# Reshaping a nanobody's contact surface on a UspA domain-containing protein

The target surface covered by this binder is largely greasy. A loop offers leucine, phenylalanine and proline side chains, and a neighboring helix adds leucine, methionine and valine. Polar character comes from a serine in the loop, a glutamate on the helix and lysines at the edge.

The target is a UspA domain-containing protein from Euryarchaeota, and the binder is a nanobody. Every structure here, and every gain, loss or tie, is a computational estimate, not a laboratory measurement.

Target sequence: MRLFNNILVAIDGSDAGERAFLRAVEEARVWDARLHIICVVETGLFSSLPADNTVELMYGVLGREGQESLDKAKLAAAAKGVSSSTHMKQGHAGSEIVALAEQERADLIVVGSHGKSKTDRILIGSVSTFVITHSRVTTMVVRS

Starting nanobody, the first template: EVQLVESGGGLVQAGGSLRLSCVASGITLSTFLTAWYRQPPGNERDWVATIIRSTLLYADSVKGRFTVSRDNAKNTLYLQMNSLEPEDTATYYCWDLGEKIWGQGTLVTVSS

Predicted structure:
């Protein structure tokens, strides 16, 4: 009996995101589930900077790094016999995760937890909180 | 208290070099994204250089002359400025994504 058939995991290049990814691959292998891997480049990161074309250059770097992370993740999943699809999104990370879970009919969402830090708790901690609050899908928050 | 403090500015002749420092206190500089901007007299702040993780980005006007770096052990962002030109005269500010804050700035004056 398969408890999970469609698993969605979010990655962001952090150690917490990597731990979540590794757990999601293992869950997908155990349940023989399809894996969806999402990376979100958050809009509004640079709202306190002067508006100019250089912000677009910064988003360009983030997008390329995000795509490279997705490519590596897909290969890593395949090395463990797990079929996967990758998704690059731009927007509010929690909203994009919930929307993709709905679109792909995910039955498990896997996200990393965020330990409190002085500076960036909102970006990572708020994502897991948002997903738990705004989705009916079973959600696994992977801690260290 | 959380703050960024720039230093190393001053008066220098064209062709000279300066090294600016930005020391963070009360926070750890973001390992993700930190940046240098500058504000020429009477003008808006202009982008100079950014570190995104290990990727270095530079404004076209400073490429080859300026080098940005970070020393995580000292919680300090650096800007090495070589071959300075009068057009580089500005107050230089650092910015950190983690707290989305600016430093108070350090004045660089390049005389011809």
């Amino acid at each position: 009996m398969r408890l999970f058939n469609n698993i969605l995991v979010a990655i962001d290049g952090s150690d917490a995101g990597e731990r979540a990814f590794l757990r999601a691959v293992e869950e997908a292998r155990v349940w023989d589930a399809r894996l969806h891997i999402i990376c979100v480049v958050e809009t509004g990161l640079f709202s306190s900077l002067p508006a100019d074309n250089t912000v677009e250059l910064m988003y360009g770097v983030l997008g390329r790094e995000g795509q490279e992370s997705l490519d590596k993740a897909k290969l890593a999943a395949a090395a463990k016999g797990v079929s996967s699809s990758t998704h690059m999104k731009q927007g509010h990370a929690g909203s994009e995760i919930v929307a993709l879970a709905e679109q792909e009919r995910a039955d498990l969402i896997v996200v990393g937890s965020h330990g409190k830090s002085k500076t960036d708790r909102i970006l990572i901690g708020s994502v897991s909180t948002f997903v738990i609050t705004h989705s009916r899908v079973t959600t696994m928050v992977v801690r260290s | 208290e959380v703050q960024l403090v720039e230093s190393g500015g001053g008066l220098v002749q064209a062709g000279g070099s300066l090294r600016l420092s930005c020391v963070a206190s009360g926070i750890t500089l973001s390992t993700f994204l930190t940046a240098w901007y500058r504000q020429p007299p009477g003008n808006e702040r202009d982008w100079v250089a950014t570190i995104i993780r290990s990727t270095l980005l530079y404004a076209d006007s400073v490429k080859g002359r300026f080098t940005v770096s970070r020393d995580n052990a000292k919680n300090t962002l650096y800007l090495q400025m070589n071959s300075l030109e009068p057009e580089d005269t500005a107050t230089y500010y650092c910015w950190d994504l983690g707290e989305k804050i600016w430093g108070q700035g350090t004045l660089v004056t390049v005389s011809s």

Residues are numbered sequentially along each chain, so the nanobody numbers follow no antibody scheme. In the starting model, binder F32 and L33 (CDR1) met target L62 and F46. Binder T50, I52, T55 and L57 (CDR2) lay along the helix around target M58 and V61, with R53 paired to target E65. From CDR3, W95 and L97 reached the loop around target L45 to L49. Framework residues Y37, W47 and W102 completed the greasy contact.

Each mutant below was built on the template of the moment, which changed only when a mutant was predicted to be better.

## T28L and L33Y

Both replacements fell in CDR1. T28 had no steady target contact, while L33 rested against target F46. The mutant exchanged a small polar residue for a greasy one and leucine for a larger aromatic.

Predicted binding was reduced, and the template stayed as it was. Neither new side chain could be placed reliably. Tyrosine's extra bulk may have suited the space by F46 poorly, but the paired edits leave the blame unassigned.

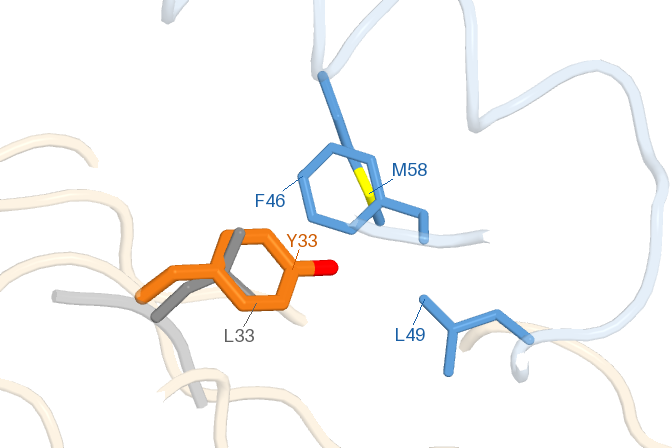
Close-up of L33Y, with the old side chain gray, the new one orange and target F46, L49 and M58 blue. Each close-up shows one of several predicted models, with close polar atoms joined by dashes; the text follows the consensus of the predictions, so the two can differ.

## S54E and G98D

S54 in CDR2 and G98 in CDR3 both lacked steady target contacts. The mutant put an acidic side chain at each position.

Computed binding went down, so the template was kept. The model gave no dependable position for E54 or D98, and the contacts therefore explain little. One possibility is that the CDR3 loop needed glycine's flexibility.

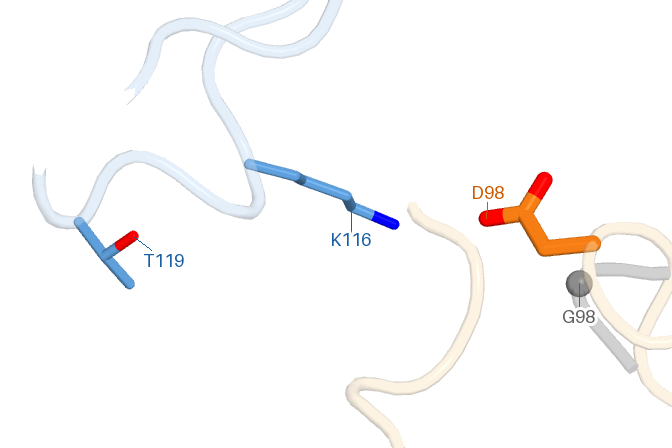
Close-up of G98D near target K116 and T119.

## F32A and L33E

These neighbors in CDR1 covered target L62 and F46 respectively. The mutant cut F32 back to a methyl group and gave position 33 a negative charge.

Predicted affinity decreased sharply, and the template was unchanged. No trustworthy contacts emerged for A32 or E33. Both replacements removed greasy surface facing greasy target residues, which probably hurt, though their separate shares are unknown.

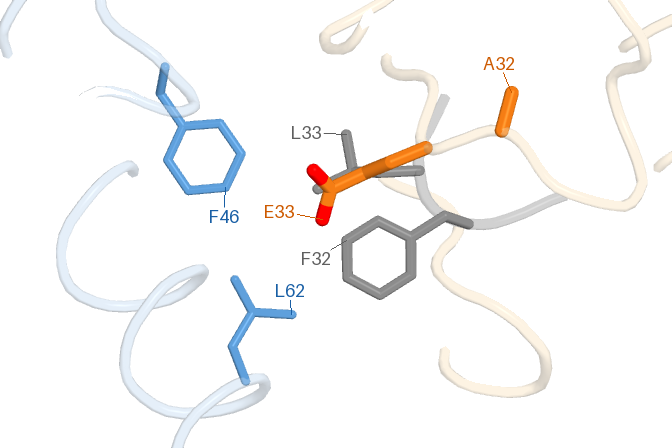
Close-up of F32A and L33E, laid onto the earlier design's pose, with target F46 and L62.

## F32S and L97I

F32 again started against target L62, and L97 in CDR3 against target L45. Serine made position 32 small and polar, whereas isoleucine kept position 97 greasy but changed its shape.

A large drop in computed binding followed, and the mutant was set aside. Neither replacement had a reliable pose. Serine offers little greasy surface to L62, a likely part of the loss, but this pair cannot clear L97I.

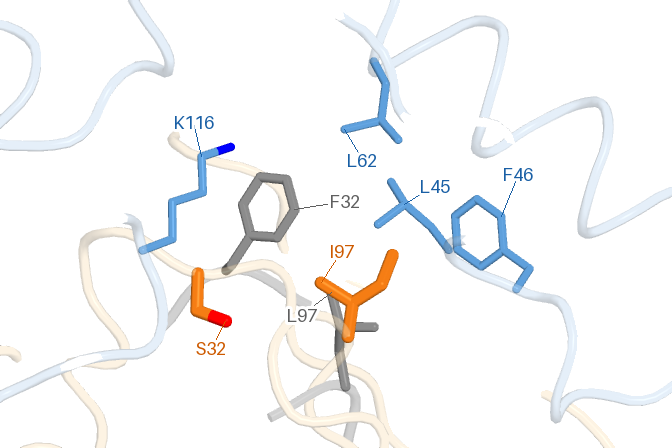
Close-up of F32S and L97I, with target L45, F46, L62 and K116.

## F32W

This mutant changed only F32, exchanging one aromatic for a larger one at the position that covered target L62.

Predicted binding was essentially unchanged, so the template stayed in place. W32 kept its contact with L62 and also lay against target K116. Keeping a large aromatic probably preserved the greasy cover, while the added lysine contact brought no predicted gain.

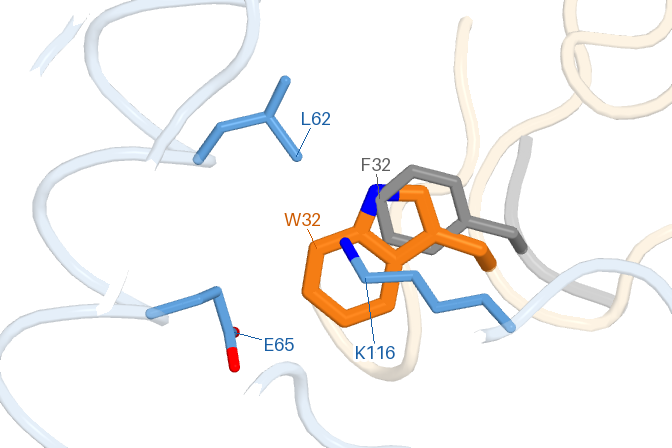
Close-up of F32W, with target L62, E65 and K116.

## I27N and W95V

I27 in CDR1 had no steady target contact. W95 in CDR3 was far more engaged, lying against target F46 and L49 and hydrogen bonding to S48. The mutant made position 27 polar and reduced the tryptophan to valine.

The two designs came out level in predicted affinity, and the template was retained. V95 lost the tryptophan's contacts, and N27 made only slight contact with target K118. Elsewhere, binder L33 moved from target F46 to L45, I52 added L62 and L97 added F46, while F32 let go of L62. The new greasy contacts may have offset the losses.

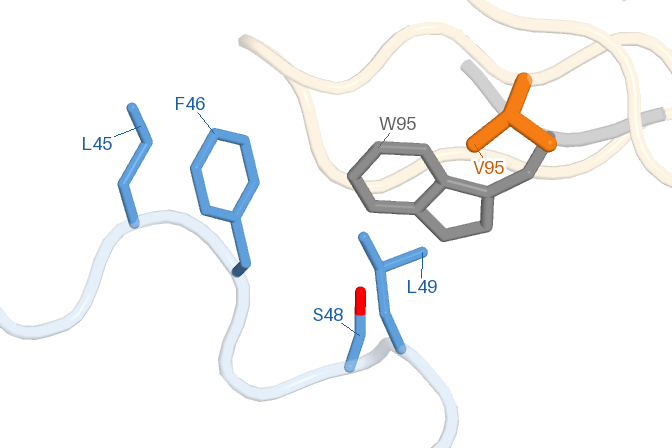
Close-up of W95V, with target L45, F46, S48 and L49.

## L97V

L97 rested against target L45. This single replacement kept the side chain greasy but made it smaller.

Computed binding went up, and L97V was carried into the template. V97 still lay against L45, so the contacts alone do not explain the gain. A more compact side chain may simply have fitted better.

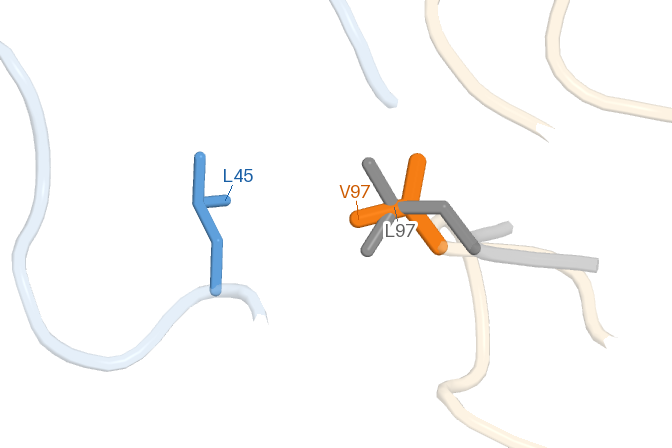
Close-up of L97V against target L45.

## S54G and G98D

Neither S54 nor G98 had a steady target contact in the new template. The mutant removed the side chain at position 54 and introduced an acid at position 98.

Predicted binding was reduced, leaving the template as before. G54 still touched nothing steadily, D98 grazed target K116 and S117, and binder R53 lay against target E65. An acid near a lysine should be favorable, so these contacts do not explain the loss.

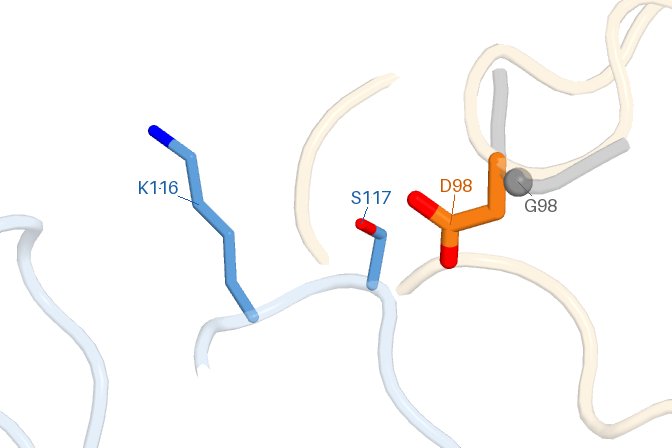
Close-up of G98D near target K116 and S117.

## L33Y

Here the tyrosine was tested alone. L33 still lay against target F46 in the template that carried V97.

Predicted affinity decreased by a large margin, and the mutant was dropped. Y33 had no pose worth trusting. With no second edit to share the blame, the replacement itself accounts for the predicted loss, and excess size is a plausible cause.

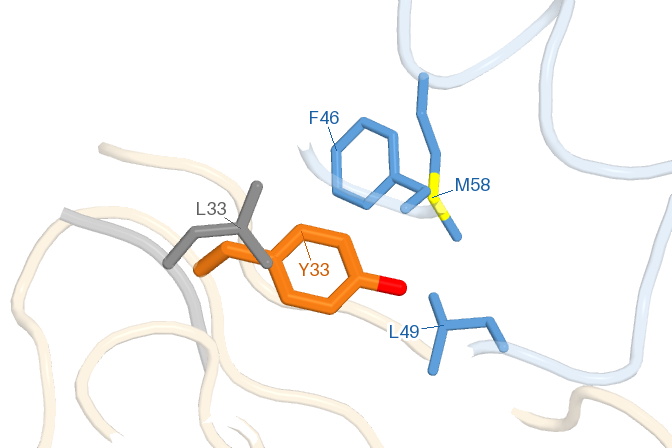
Close-up of L33Y, with target F46, L49 and M58.

## T28P and R53N

T28 in CDR1 had no steady target contact. R53 in CDR2 did much more: its side chain hydrogen bonded to the backbone of target D12 and formed a salt bridge with target E65, but it also sat near the like-charged K116. The mutant put proline at 28 and neutral asparagine at 53.

Computed binding was improved, and both replacements entered the template. N53 hydrogen bonded to target E65 and K116, while P28 only brushed T119. Asparagine may have helped by removing the positive charge near K116 while staying polar, although the contribution of T28P was not isolated.

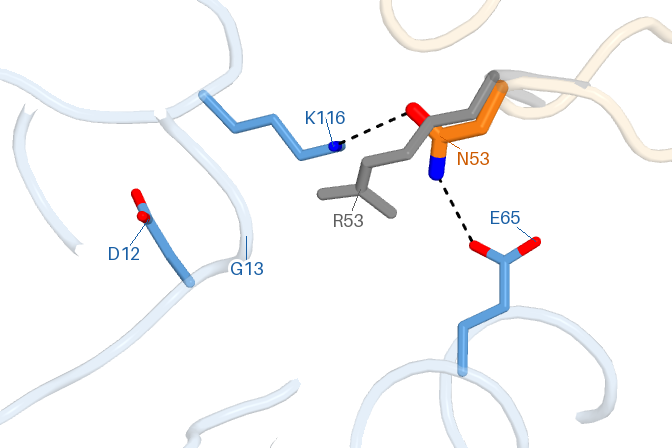
Close-up of R53N, with target D12, G13, E65 and K116.

## V97F and G98A

V97 covered target L45, and its neighbor G98 lightly touched target S117 and K118. The mutant placed a bulky aromatic at 97 and a methyl group at 98.

The model predicted much weaker binding, and the template was not altered. Neither new residue was placed with confidence. Phenylalanine was probably too large for the space valine had occupied, but the part played by G98A remains open.

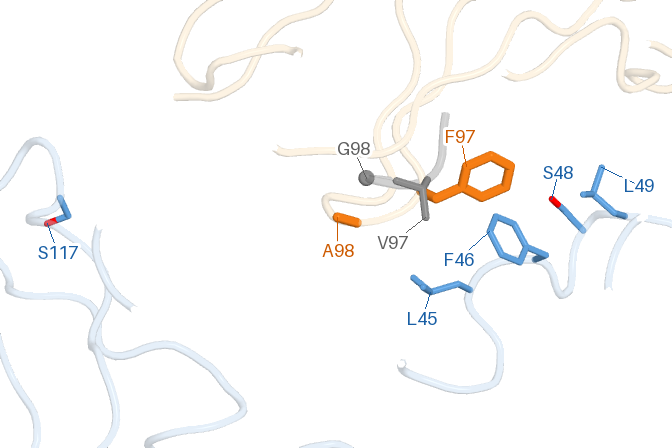
Close-up of V97F and G98A, with target L45, F46, S48, L49 and S117.

## I52W

I52 in CDR2 lay against target M58 and V61 on the helix. This mutant replaced it with the largest aromatic.

Predicted binding fell steeply, so I52 stayed in the template. No reliable placement was found for W52. Since nothing else had changed, the loss belongs to this replacement, and tryptophan's size is the likely problem.

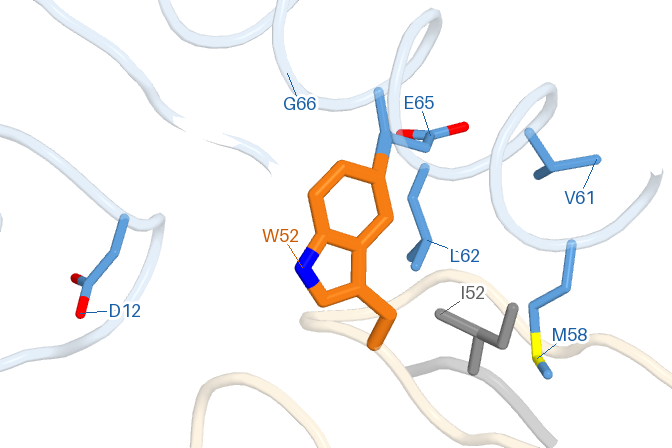
Close-up of I52W, with target D12, M58, V61, L62, E65 and G66.

## F32W and T34N

In the current template F32 touched target L45, L62 and K116, while T34, also in CDR1, had no steady target contact. The mutant paired tryptophan at 32 with asparagine at 34.

Predicted affinity increased, and both replacements were carried forward. W32 held L45 and K116 but no longer L62, and N34 still made no steady contact. Tryptophan's broad aromatic surface may suit both a leucine and a lysine, yet F32W alone had been neutral in an earlier template, so the source of the gain is uncertain.

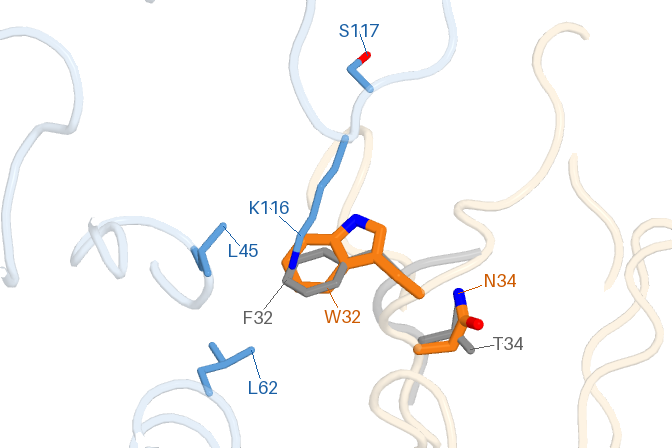
Close-up of F32W and T34N, with target L45, L62, K116 and S117.

## L33F

L33 kept its place against target F46. This mutant tested phenylalanine there, greasy like leucine but larger.

Computed binding went down severely, and the template kept its leucine. F33 still lay against F46 and added target M58, but binder W95 lost its own contact with F46. The bulkier ring probably crowded its surroundings.

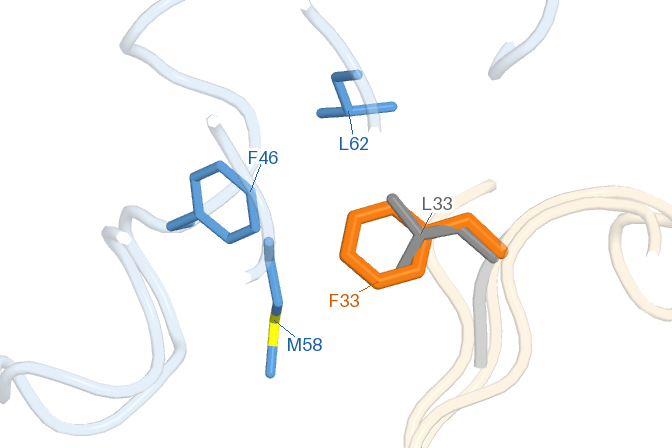
Close-up of L33F, with target F46, M58 and L62.

## L57P and W95D

Binder L57 in CDR2 covered target M58 and V61, and binder W95 lay against target F46 and L49 with a hydrogen bond to S48. The mutant put proline at 57 and a charged aspartate at 95.

A severe loss of predicted affinity resulted, and the template was left alone. Neither P57 nor D95 had a dependable pose. Both replacements gave up greasy surface, a reasonable explanation, but their effects cannot be separated.

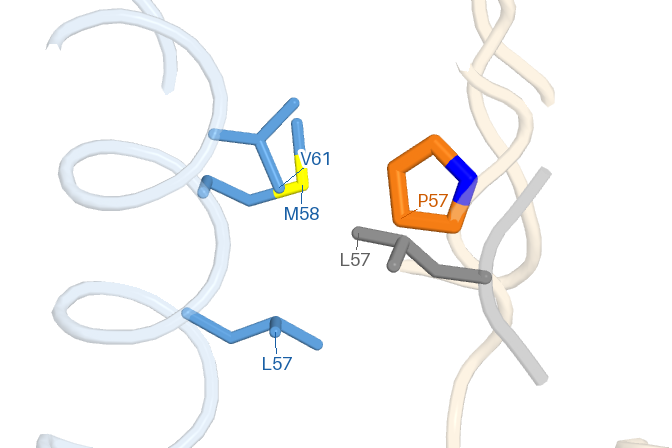
Close-up of L57P, with target L57, M58 and V61.

## N53S and I101V

N53 hydrogen bonded to target E65, and I101 in CDR3 lightly touched target S48. The mutant shortened both side chains.

Predicted binding was reduced, so neither replacement was adopted. S53 made only slight contact with E65 and K116, and V101 had no steady contact. Serine's shorter reach may have cost the hydrogen bond, with I101V a possible contributor.

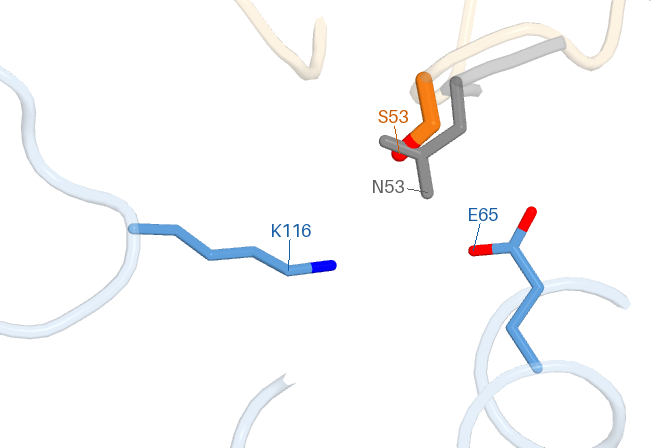
Close-up of N53S, with target E65 and K116.

## W32F and N53R

W32 lay against target L45 and K116, and N53 hydrogen bonded to target E65. The mutant restored the starting residue at both positions.

Computed binding went down, and the template kept W32 and N53. F32 moved to target L62, while the side chain of R53 regained its salt bridge with E65 and its hydrogen bond to the backbone of D12. Those polar contacts did not rescue the mutant, perhaps because arginine again brought positive charge toward K116.

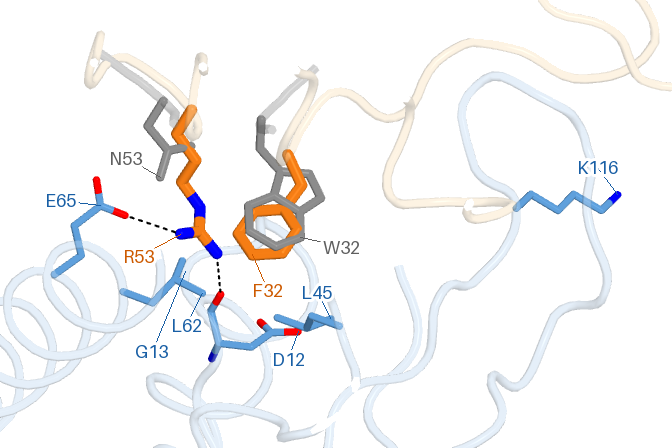
Close-up of W32F and N53R, with target D12, G13, L45, L62, E65 and K116.

## The final template

The best design combined T28P, F32W, T34N, R53N and L97V. Its predicted binding was far better than that of the starting nanobody, and its modelled interface carried moderate confidence.

Final nanobody sequence: EVQLVESGGGLVQAGGSLRLSCVASGIPLSTWLNAWYRQPPGNERDWVATIINSTLLYADSVKGRFTVSRDNAKNTLYLQMNSLEPEDTATYYCWDVGEKIWGQGTLVTVSS

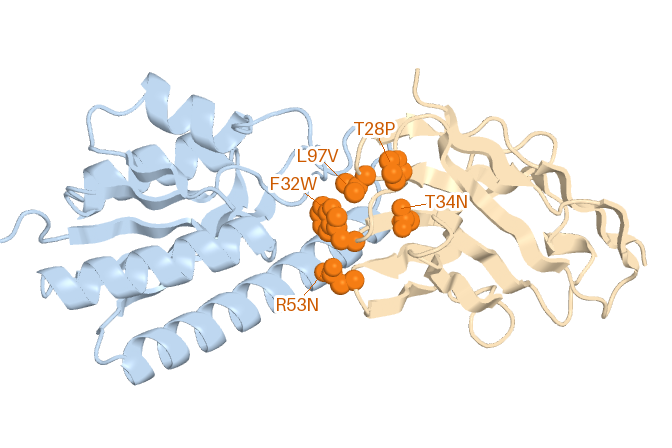
The whole final complex, with the target pale blue, the binder pale orange and the side chains that differ from the start as orange spheres.

## What this target wants from a binder

The predictions favored a greasy binder surface with closely matched sizes. At position 33, facing target F46, leucine was the clear preference: tyrosine and phenylalanine each failed alone, and glutamate failed alongside F32A. At 52, isoleucine suited target M58 and V61, whereas tryptophan was strongly disfavored. Binder L57 covered the same helix residues, but its only replacement, proline, was tested together with W95D.

Position 97 favored compact valine against target L45. Phenylalanine and isoleucine appeared only in losing pairs, so the case against them is weaker. Position 32 favored a large aromatic near target L45, L62 and K116. Alanine and serine fared badly in pairs, and tryptophan's edge over phenylalanine depended on context or on its partners.

At 53, neutral asparagine, bonded to target E65, was preferred to arginine or serine, though always with another edit present. W95 met target F46, L49 and S48 in the final model. Aspartate there belonged to a poor pair, but valine was tolerated beside I27N, so tryptophan was not shown to be essential. G98 is best left alone, since every mutant that changed it lost, always with a partner.

Y37, W47, T50, T55, K100 and W102 also joined the final modelled interface, but no replacement tested them. For a new binder, the predictions favor snug greasy side chains over the loop and helix, a broad aromatic near K116 and a neutral polar group by E65. They advise against extra bulk at 33 and 52, and suggest caution with charge in the greasy center.